Designing a minibinder for a ubiquitin-like protein from Stentor coeruleus

The target was a ubiquitin-like domain-containing protein from Stentor coeruleus, and the starting design was a minibinder of 92 residues. All structures and changes in binding described here came from computation, and none from measurement.

Target sequence: MEIRIQPSEYFMSDPFTISVPYTETLENTFYTITLTLNNYQVKEMNLFYKGRKLGPMNAKLNTFGLSDGETVELRKASSSCCVLI

Starting binder sequence: NIEDLPRVKVKARGGKEIMDIYVDGQTIIIKFNNDEKLMKLTKEFFKELSKKEGVNITIEEKGKNELEITVDAPLKTIYEFLQEFIKEVQHQ

Predicted starting complex, target first:
């Protein structure tokens, strides 16, 4: 299954395609993305499909209704700011 | 089936495709574009990485332009090693 990745400006990348199995997990899909965007980590990444944030990390891509040739948006994940209270 | 594996095409700084990388569990499959020097660099990189990290890595030549690299580590670690490798190759 080929999926088109549309990165936000944070990633400083043109759109690109990844190839993953239909049953791949979201977590491993992020790892595959990091091989193209090799200056970024999974923790900096969220994927959106039709405006909906994809999750949880152990969910298979086929559970989101993704199919071959679909476009997903790669957005910057917000850093968890740990405020000691 | 290799078509169902995660795949990344690696490009040099000039945009030329230099290798295809597939991940099959703990096995990395790398297909080269007729580049013996890059294939040698790849073998040396993973041999040195095995020593540095203390991780068992087995390298098998599957033909003139193909390596199979088996890494005895969790999948997260395999992808981290691949990121380091791709950075090294693109710096060349």
């Amino acid at each position: 299954m080929e999926i088109r990745i549309q990165p936000s400006e944070y990633f400083m990348s043109d759109p690109f395609t990844i190839s993953v199995p239909y049953t791949e997990t979201l977590e491993n899909t992020f790892y595959t993305i990091t091989l193209t965007l090799n200056n970024y980590q999974v923790k900096e990444m969220n994927l959106f499909y039709k405006g909906r944030k994809l999750g949880p990390m152990n969910a298979k891509l086929n559970t989101f209704g993704l199919s071959d040739g679909e476009t997903v948006e790669l957005r910057k994940a917000s850093s968890s700011c740990c405020v000691l209270i | 089936n290799i078509e169902d594996l995660p795949r990344v095409k690696v490009k040099a700084r000039g945009g030329k495709e230099i290798m295809d990388i597939y991940v099959d569990g703990q096995t990395i499959i790398i297909k080269f574009n007729n580049d013996e020097k890059l294939m040698k660099l790849t073998k040396e990189f993973f041999k040195e990485l095995s020593k540095k990290e203390g991780v068992n890595i087995t390298i098998e030549e599957k033909g003139k332009n193909e390596l199979e690299i088996t890494v005895d580590a969790p999948l997260k670690t395999i992808y981290e090693f691949l990121q380091e490798f791709i950075k090294e190759v693109q710096h060349q």

The binder met the target with its first strand and second helix. On the strand, Pro6 lay against target Pro21, Arg7 formed a backbone-to-backbone hydrogen bond with target Ser19, and Val8 touched Leu35 in a target helix. On the binder's helix, Lys76 and Tyr79 rested on target Tyr31, while Tyr79, Leu82 and Ile86 gathered around Leu35. Binder Gln83, Lys87 and Gln90 made hydrogen bonds to the target stretch from Asn38 to Tyr40.

Each mutant was made from the running best and compared with it. Mutations always refer to binder residues.

Mutant 1. Ile86→Met replaced a helix residue that sat against target Leu35. With this mutation, the predicted affinity for the target fell, and the starting design remained the running best. The mutant could not be placed reliably on the target. Methionine is longer and more flexible than isoleucine and lacks its branch near the backbone, so it may have suited this space less well.

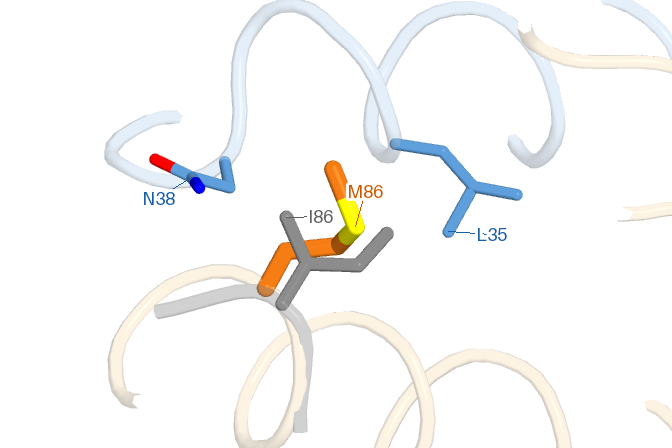
Ile86→Met beside target Leu35 and Asn38, with the old side chain in gray, the new one in orange and target residues in blue. In every panel, a dashed line is a polar contact in that particular model; some don't hold up in repeat predictions, and the text doesn't count them.

Mutant 2. Arg7→Ala shortened a strand residue whose backbone paired with target Ser19. With alanine in place, predicted binding stayed about level, and the mutation was not kept. Ala7 made the same hydrogen bond. A bond between backbones needs no particular side chain, which probably explains the tolerance.

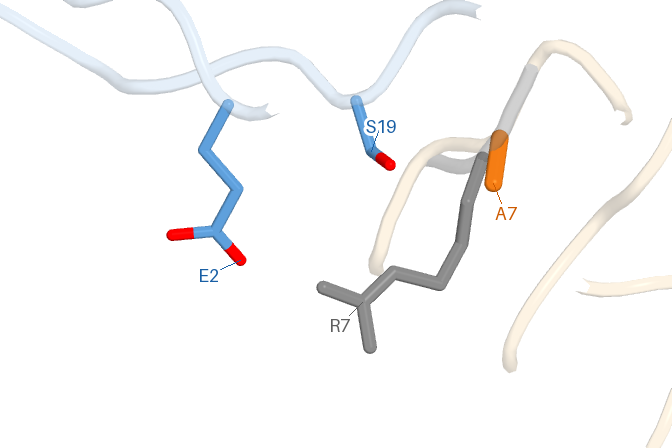
Arg7→Ala with target Glu2 and Ser19.

Mutant 3. Leu75→Met and Ile86→Leu were combined in the second helix, where Leu75 grazed target Asn28 and Ile86 contacted Leu35. For predicted binding, the pair was very harmful, and it was discarded. No dependable binding geometry emerged. Either mutation could have been responsible, although leucine, like methionine, lacks the β-branch of isoleucine, a shape that may matter at position 86.

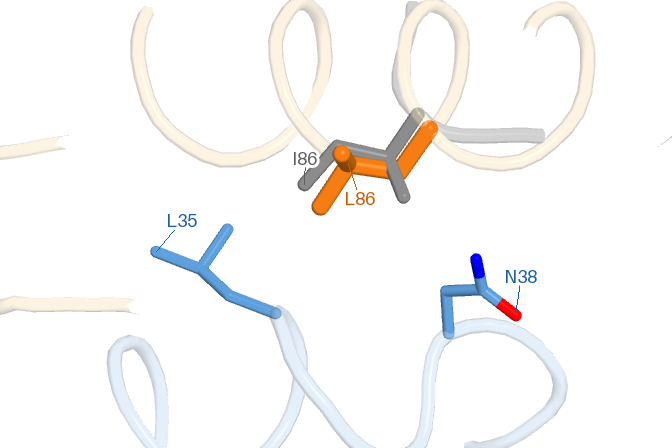
Ile86→Leu with target Leu35 and Asn38.

Mutant 4. Val8→Ile enlarged a strand residue touching target Leu35, and Thr77→Ile changed a helix residue with no consistent target contact. In our computational screen, the pair was predicted to weaken binding greatly, and neither was kept. The position of the binder became uncertain. An extra carbon at position 8 might have crowded the target helix, but an effect of Ile77 on the binder's own fold could not be excluded.

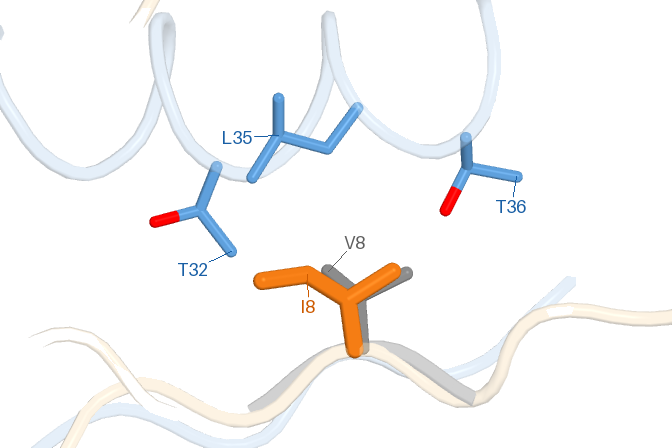
Val8→Ile with target Thr32, Leu35 and Thr36.

Mutant 5. Pro6→Ser altered the strand residue lying against target Pro21. When it was introduced, the modelled complex was tighter, and this mutant became the running best. Ser6 formed a hydrogen bond with target Glu24. A small hydroxyl donor suits an acidic side chain, and that pairing was apparently worth more than the contact between two proline rings.

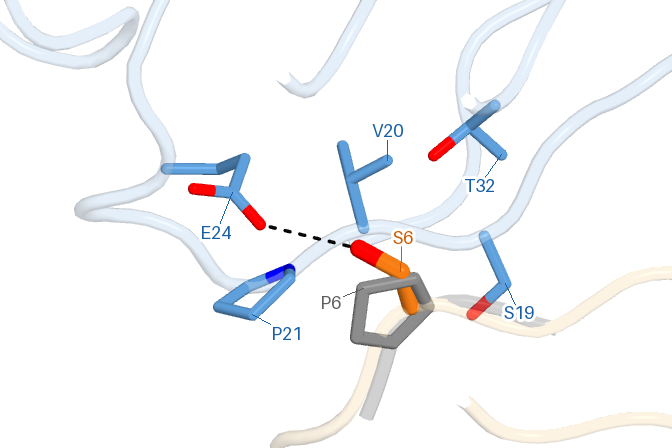
Pro6→Ser with target Ser19, Val20, Pro21, Glu24 and Thr32.

Mutant 6. Gln90→His changed a residue near the end of the second helix that was hydrogen-bonded to target Asn38. The variant was expected to bind less tightly than the running best and was set aside. His90 only brushed Asn38. Glutamine carries an amide on a flexible arm, and the stiffer histidine ring probably could not present its polar atoms in the same place.

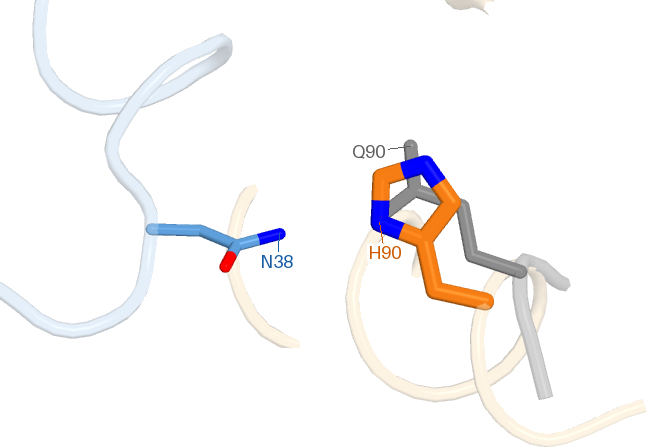
Gln90→His with target Asn38.

Mutant 7. Asp4→Glu lengthened a loop residue in faint contact with target Pro21, and Gln83→Leu made a helix position nonpolar. In the running best, Gln83 was hydrogen-bonded to the backbones of target Thr34 and Tyr40 and lay against Thr34 and Asn38. With these mutations, predicted affinity fell steeply, and both were dropped. No trustworthy arrangement of the complex was found. Leucine cannot satisfy backbone polar groups with its side chain, a plausible cause, though the contribution of Glu4 was not separated.

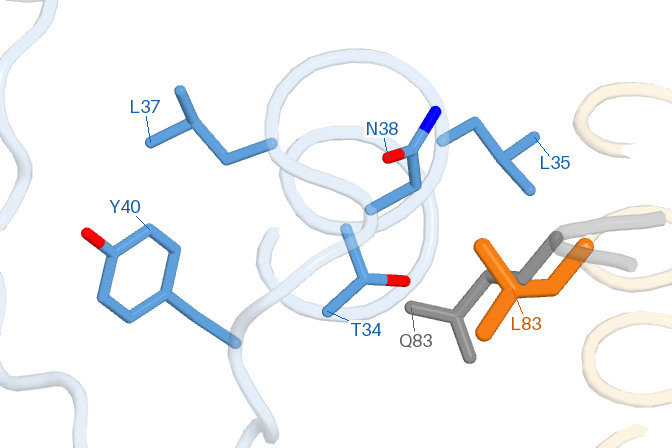
Gln83→Leu with target Thr34, Leu35, Leu37, Asn38 and Tyr40.

Mutant 8. Ser6→Pro restored the original residue opposite target Glu24, while Gln83→Arg replaced the glutamine bonded to the target backbone at Thr34 and Tyr40. With both in place, predicted binding fell, so the running best stood. Pro6 returned to target Pro21 and lost the Glu24 bond, and Arg83 lay along Thr34 and Leu35 without the glutamine's hydrogen bonds. Reversing the gain of mutant 5 could have explained the decline, so this mutant said little about arginine itself.

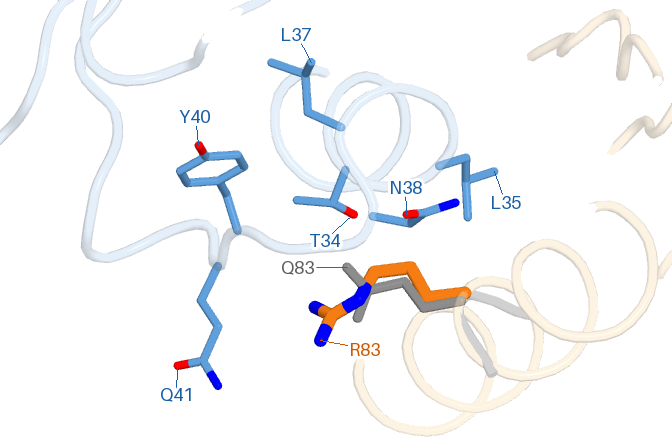
Gln83→Arg with target Thr34, Leu35, Leu37, Asn38, Tyr40 and Gln41.

Mutant 9. Lys87→Gln removed a charge from a helix residue that bonded to the backbone of target Asn38 and leaned on Asn38 and Asn39. For predicted binding, the mutation was essentially inconsequential, and lysine was retained. Gln87 kept both interactions with Asn38 but lost touch with Asn39. A long hydrogen-bond donor seemed sufficient here, charged or not.

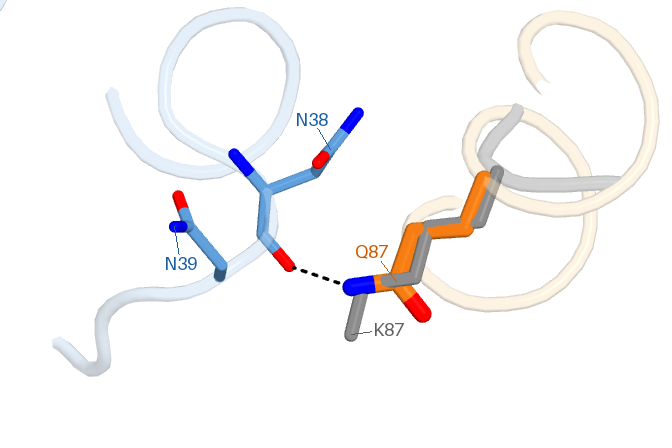
Lys87→Gln with target Asn38 and Asn39.

Mutant 10. Leu5→Met changed a loop residue that skimmed target Ser19 and Pro21. It came with Gln83→Arg, again replacing the backbone-bonded glutamine, this time with Ser6 present. The pair was predicted to strengthen binding, and both mutations entered the running best. Met5 touched the target as lightly as leucine had. Arg83 gave up the backbone hydrogen bonds but lay against target Thr34, Leu35 and Asn38, and binder Val8 gained a contact with Thr32. Arginine's long side chain may have covered the target helix better while keeping a polar tip, but neither mutation could be credited alone.

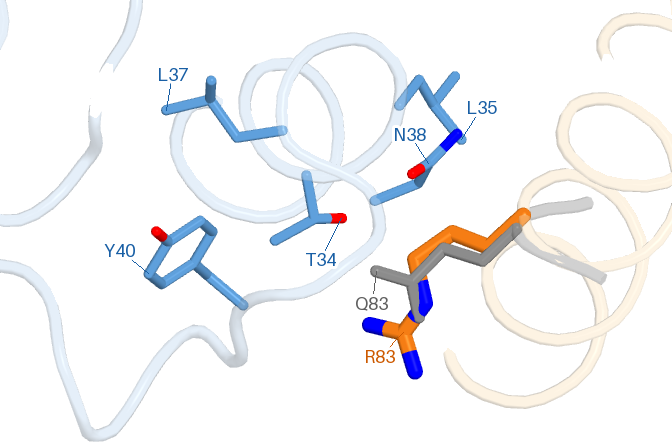
Gln83→Arg with target Thr34, Leu35, Leu37, Asn38 and Tyr40.

Mutant 11. Met5→Glu put a charge in the loop near target Ser19 and Pro21, and Val8→Ile enlarged the residue now touching Thr32 and Leu35. When they were introduced, the modelled complex was much weaker, and both were rejected. The binder had no well-defined placement. Both mutants containing Ile8 had now fared very poorly, suggesting a space sized for valine, although each carried a second mutation. Glu5 might also have been repelled by the acidic target Glu24.

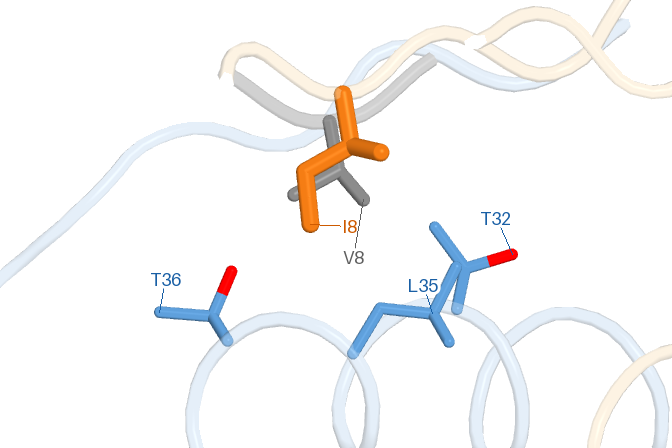
Val8→Ile with target Thr32, Leu35 and Thr36.

Mutant 12. Leu82→Asn placed a polar side chain where the binder's helix met target Leu35. The variant was expected to bind far less tightly than the running best and was not adopted. Asn82 still touched Leu35, but binder Val8 lost its contact with Thr32, and Lys87 lost its bond to the Asn38 backbone. A shorter, polar residue probably filled this hydrophobic site poorly and unsettled the interface on either side.

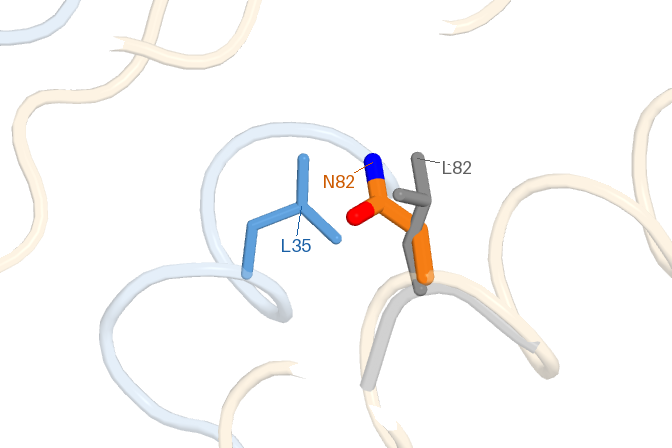
Leu82→Asn with target Leu35.

Mutant 13. Arg7→Ala was tried again in the current background, where Arg7 rested against target Ser19 as well as pairing with its backbone. With this mutation, predicted affinity rose, and the mutant became the running best. Ala7 kept only the backbone bond. The contacts did not explain why a mutation that was neutral in mutant 2 helped here; its effect apparently depended on the intervening changes.

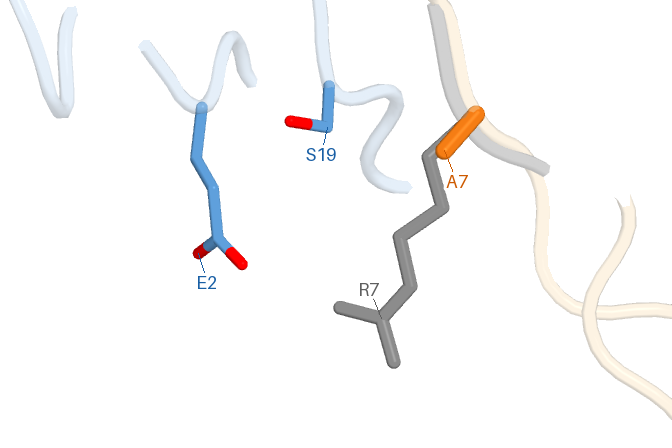
Arg7→Ala with target Glu2 and Ser19.

Mutant 14. Ile18→Leu changed a residue in the binder's second strand that made no persistent contact with the target. With it in place, predicted binding stayed about level, and the running best was unchanged. Leu18 also stayed clear of the target, so this conservative exchange presumably had little to act on.

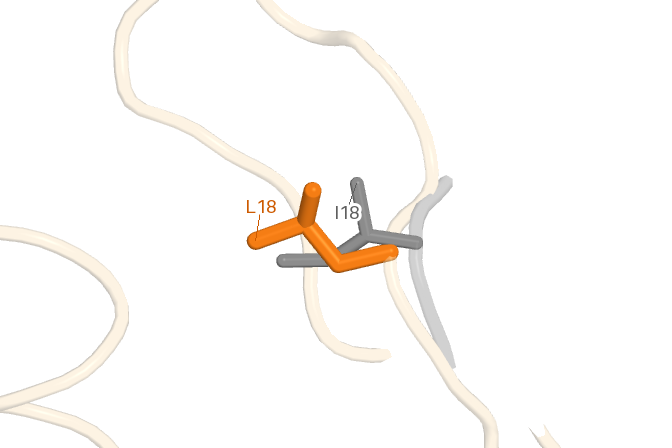
Ile18→Leu in the binder, with no target residue near enough to be drawn.

Mutant 15. Ile2→Leu altered a loop residue without a lasting target contact, and Ile86→Thr altered the helix residue against target Leu35. For predicted binding, the pair made little difference, and it was not carried forward. Leu2 remained disengaged, while Thr86 traded the Leu35 contact for a hydrogen bond to target Asn38. Binder Arg83 stopped leaning on Thr34 and gained bonds to the backbones of Asn38 and Tyr40. The polar gains may have offset the lost packing. Threonine also shares the β-branch of isoleucine, unlike the methionine and leucine tried earlier.

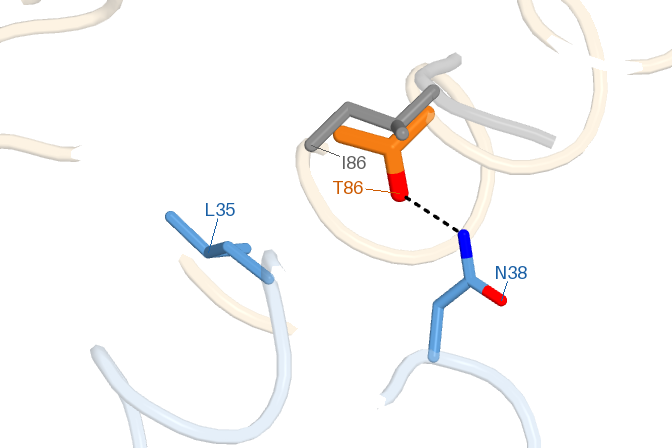
Ile86→Thr with target Leu35 and Asn38.

Mutant 16. Leu82→Ala and Ile86→Thr shrank two helix residues that both contacted target Leu35. The pair was predicted to weaken binding sharply and was discarded. Ala82 scarcely reached Leu35, while Thr86 bonded to the Leu35 backbone and to Asn38. Binder Ser6 gained a hydrogen bond to target Thr32 and Arg83 gained one to the Tyr40 backbone, but Tyr79 lost its bond to Thr32. Because Thr86 had been tolerated in mutant 15, and Leu82 had proved sensitive in mutant 12, Ala82 was the likelier cause. The added hydrogen bonds apparently could not make up for the thinner hydrophobic cover on Leu35.

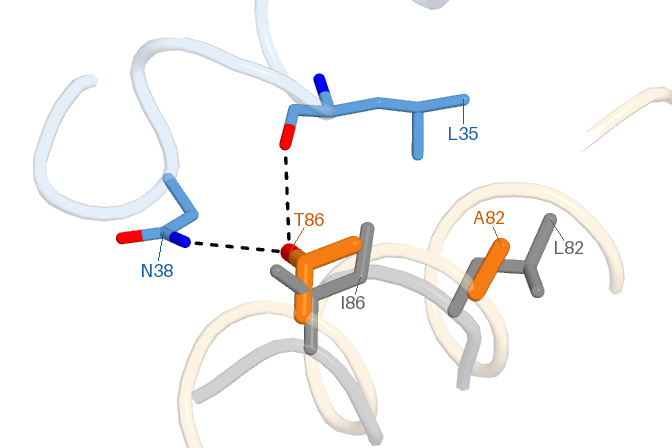
Leu82→Ala and Ile86→Thr with target Leu35 and Asn38.

The best design overall was mutant 13, which carried Leu5→Met, Pro6→Ser, Arg7→Ala and Gln83→Arg. It was predicted to bind far better than the starting design, and its interface was modelled with confidence.

Final binder sequence: NIEDMSAVKVKARGGKEIMDIYVDGQTIIIKFNNDEKLMKLTKEFFKELSKKEGVNITIEEKGKNELEITVDAPLKTIYEFLREFIKEVQHQ

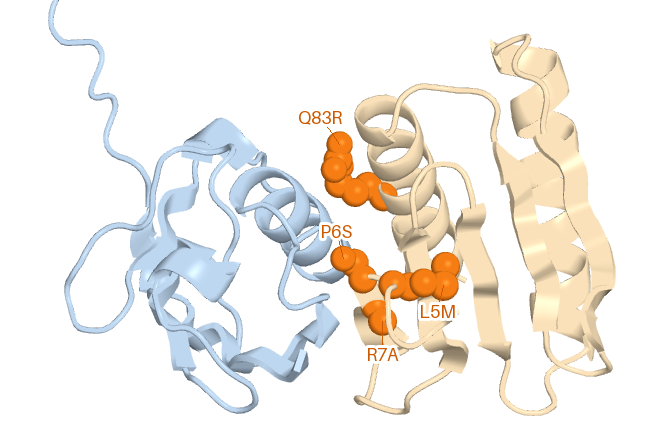
The whole final complex, with the target in pale blue, the binder in pale orange and the side chains that differ from the start as orange spheres.

For this target, the predictions favored a closely fitted hydrophobic cluster around its Leu35, built from binder Val8, Tyr79, Leu82 and Ile86. Position 82 called for a full-sized nonpolar side chain, and position 86 seemed to prefer a β-branched one, with threonine tolerated. Lys76 and Tyr79 covered target Tyr31, and Tyr79 also bonded to Thr32, but neither binder residue was varied.

Around that cluster, the predictions favored well-placed polar groups. Serine at position 6 reached target Glu24, and alanine sufficed at position 7, where the backbone paired with Ser19. Position 83 suited a long side chain with a polar tip, finally an arginine, adopted together with Met5, that bonded to Thr34 and lay against Asn38. Target Asn38 was also served by lysine or glutamine at position 87 and glutamine at position 90. The predictions argued against small or polar residues at 82, methionine at 86, histidine at 90 and proline at 6. Isoleucine at 8 and leucine at 83 or 86 also looked best avoided, though these were seen only alongside other mutations.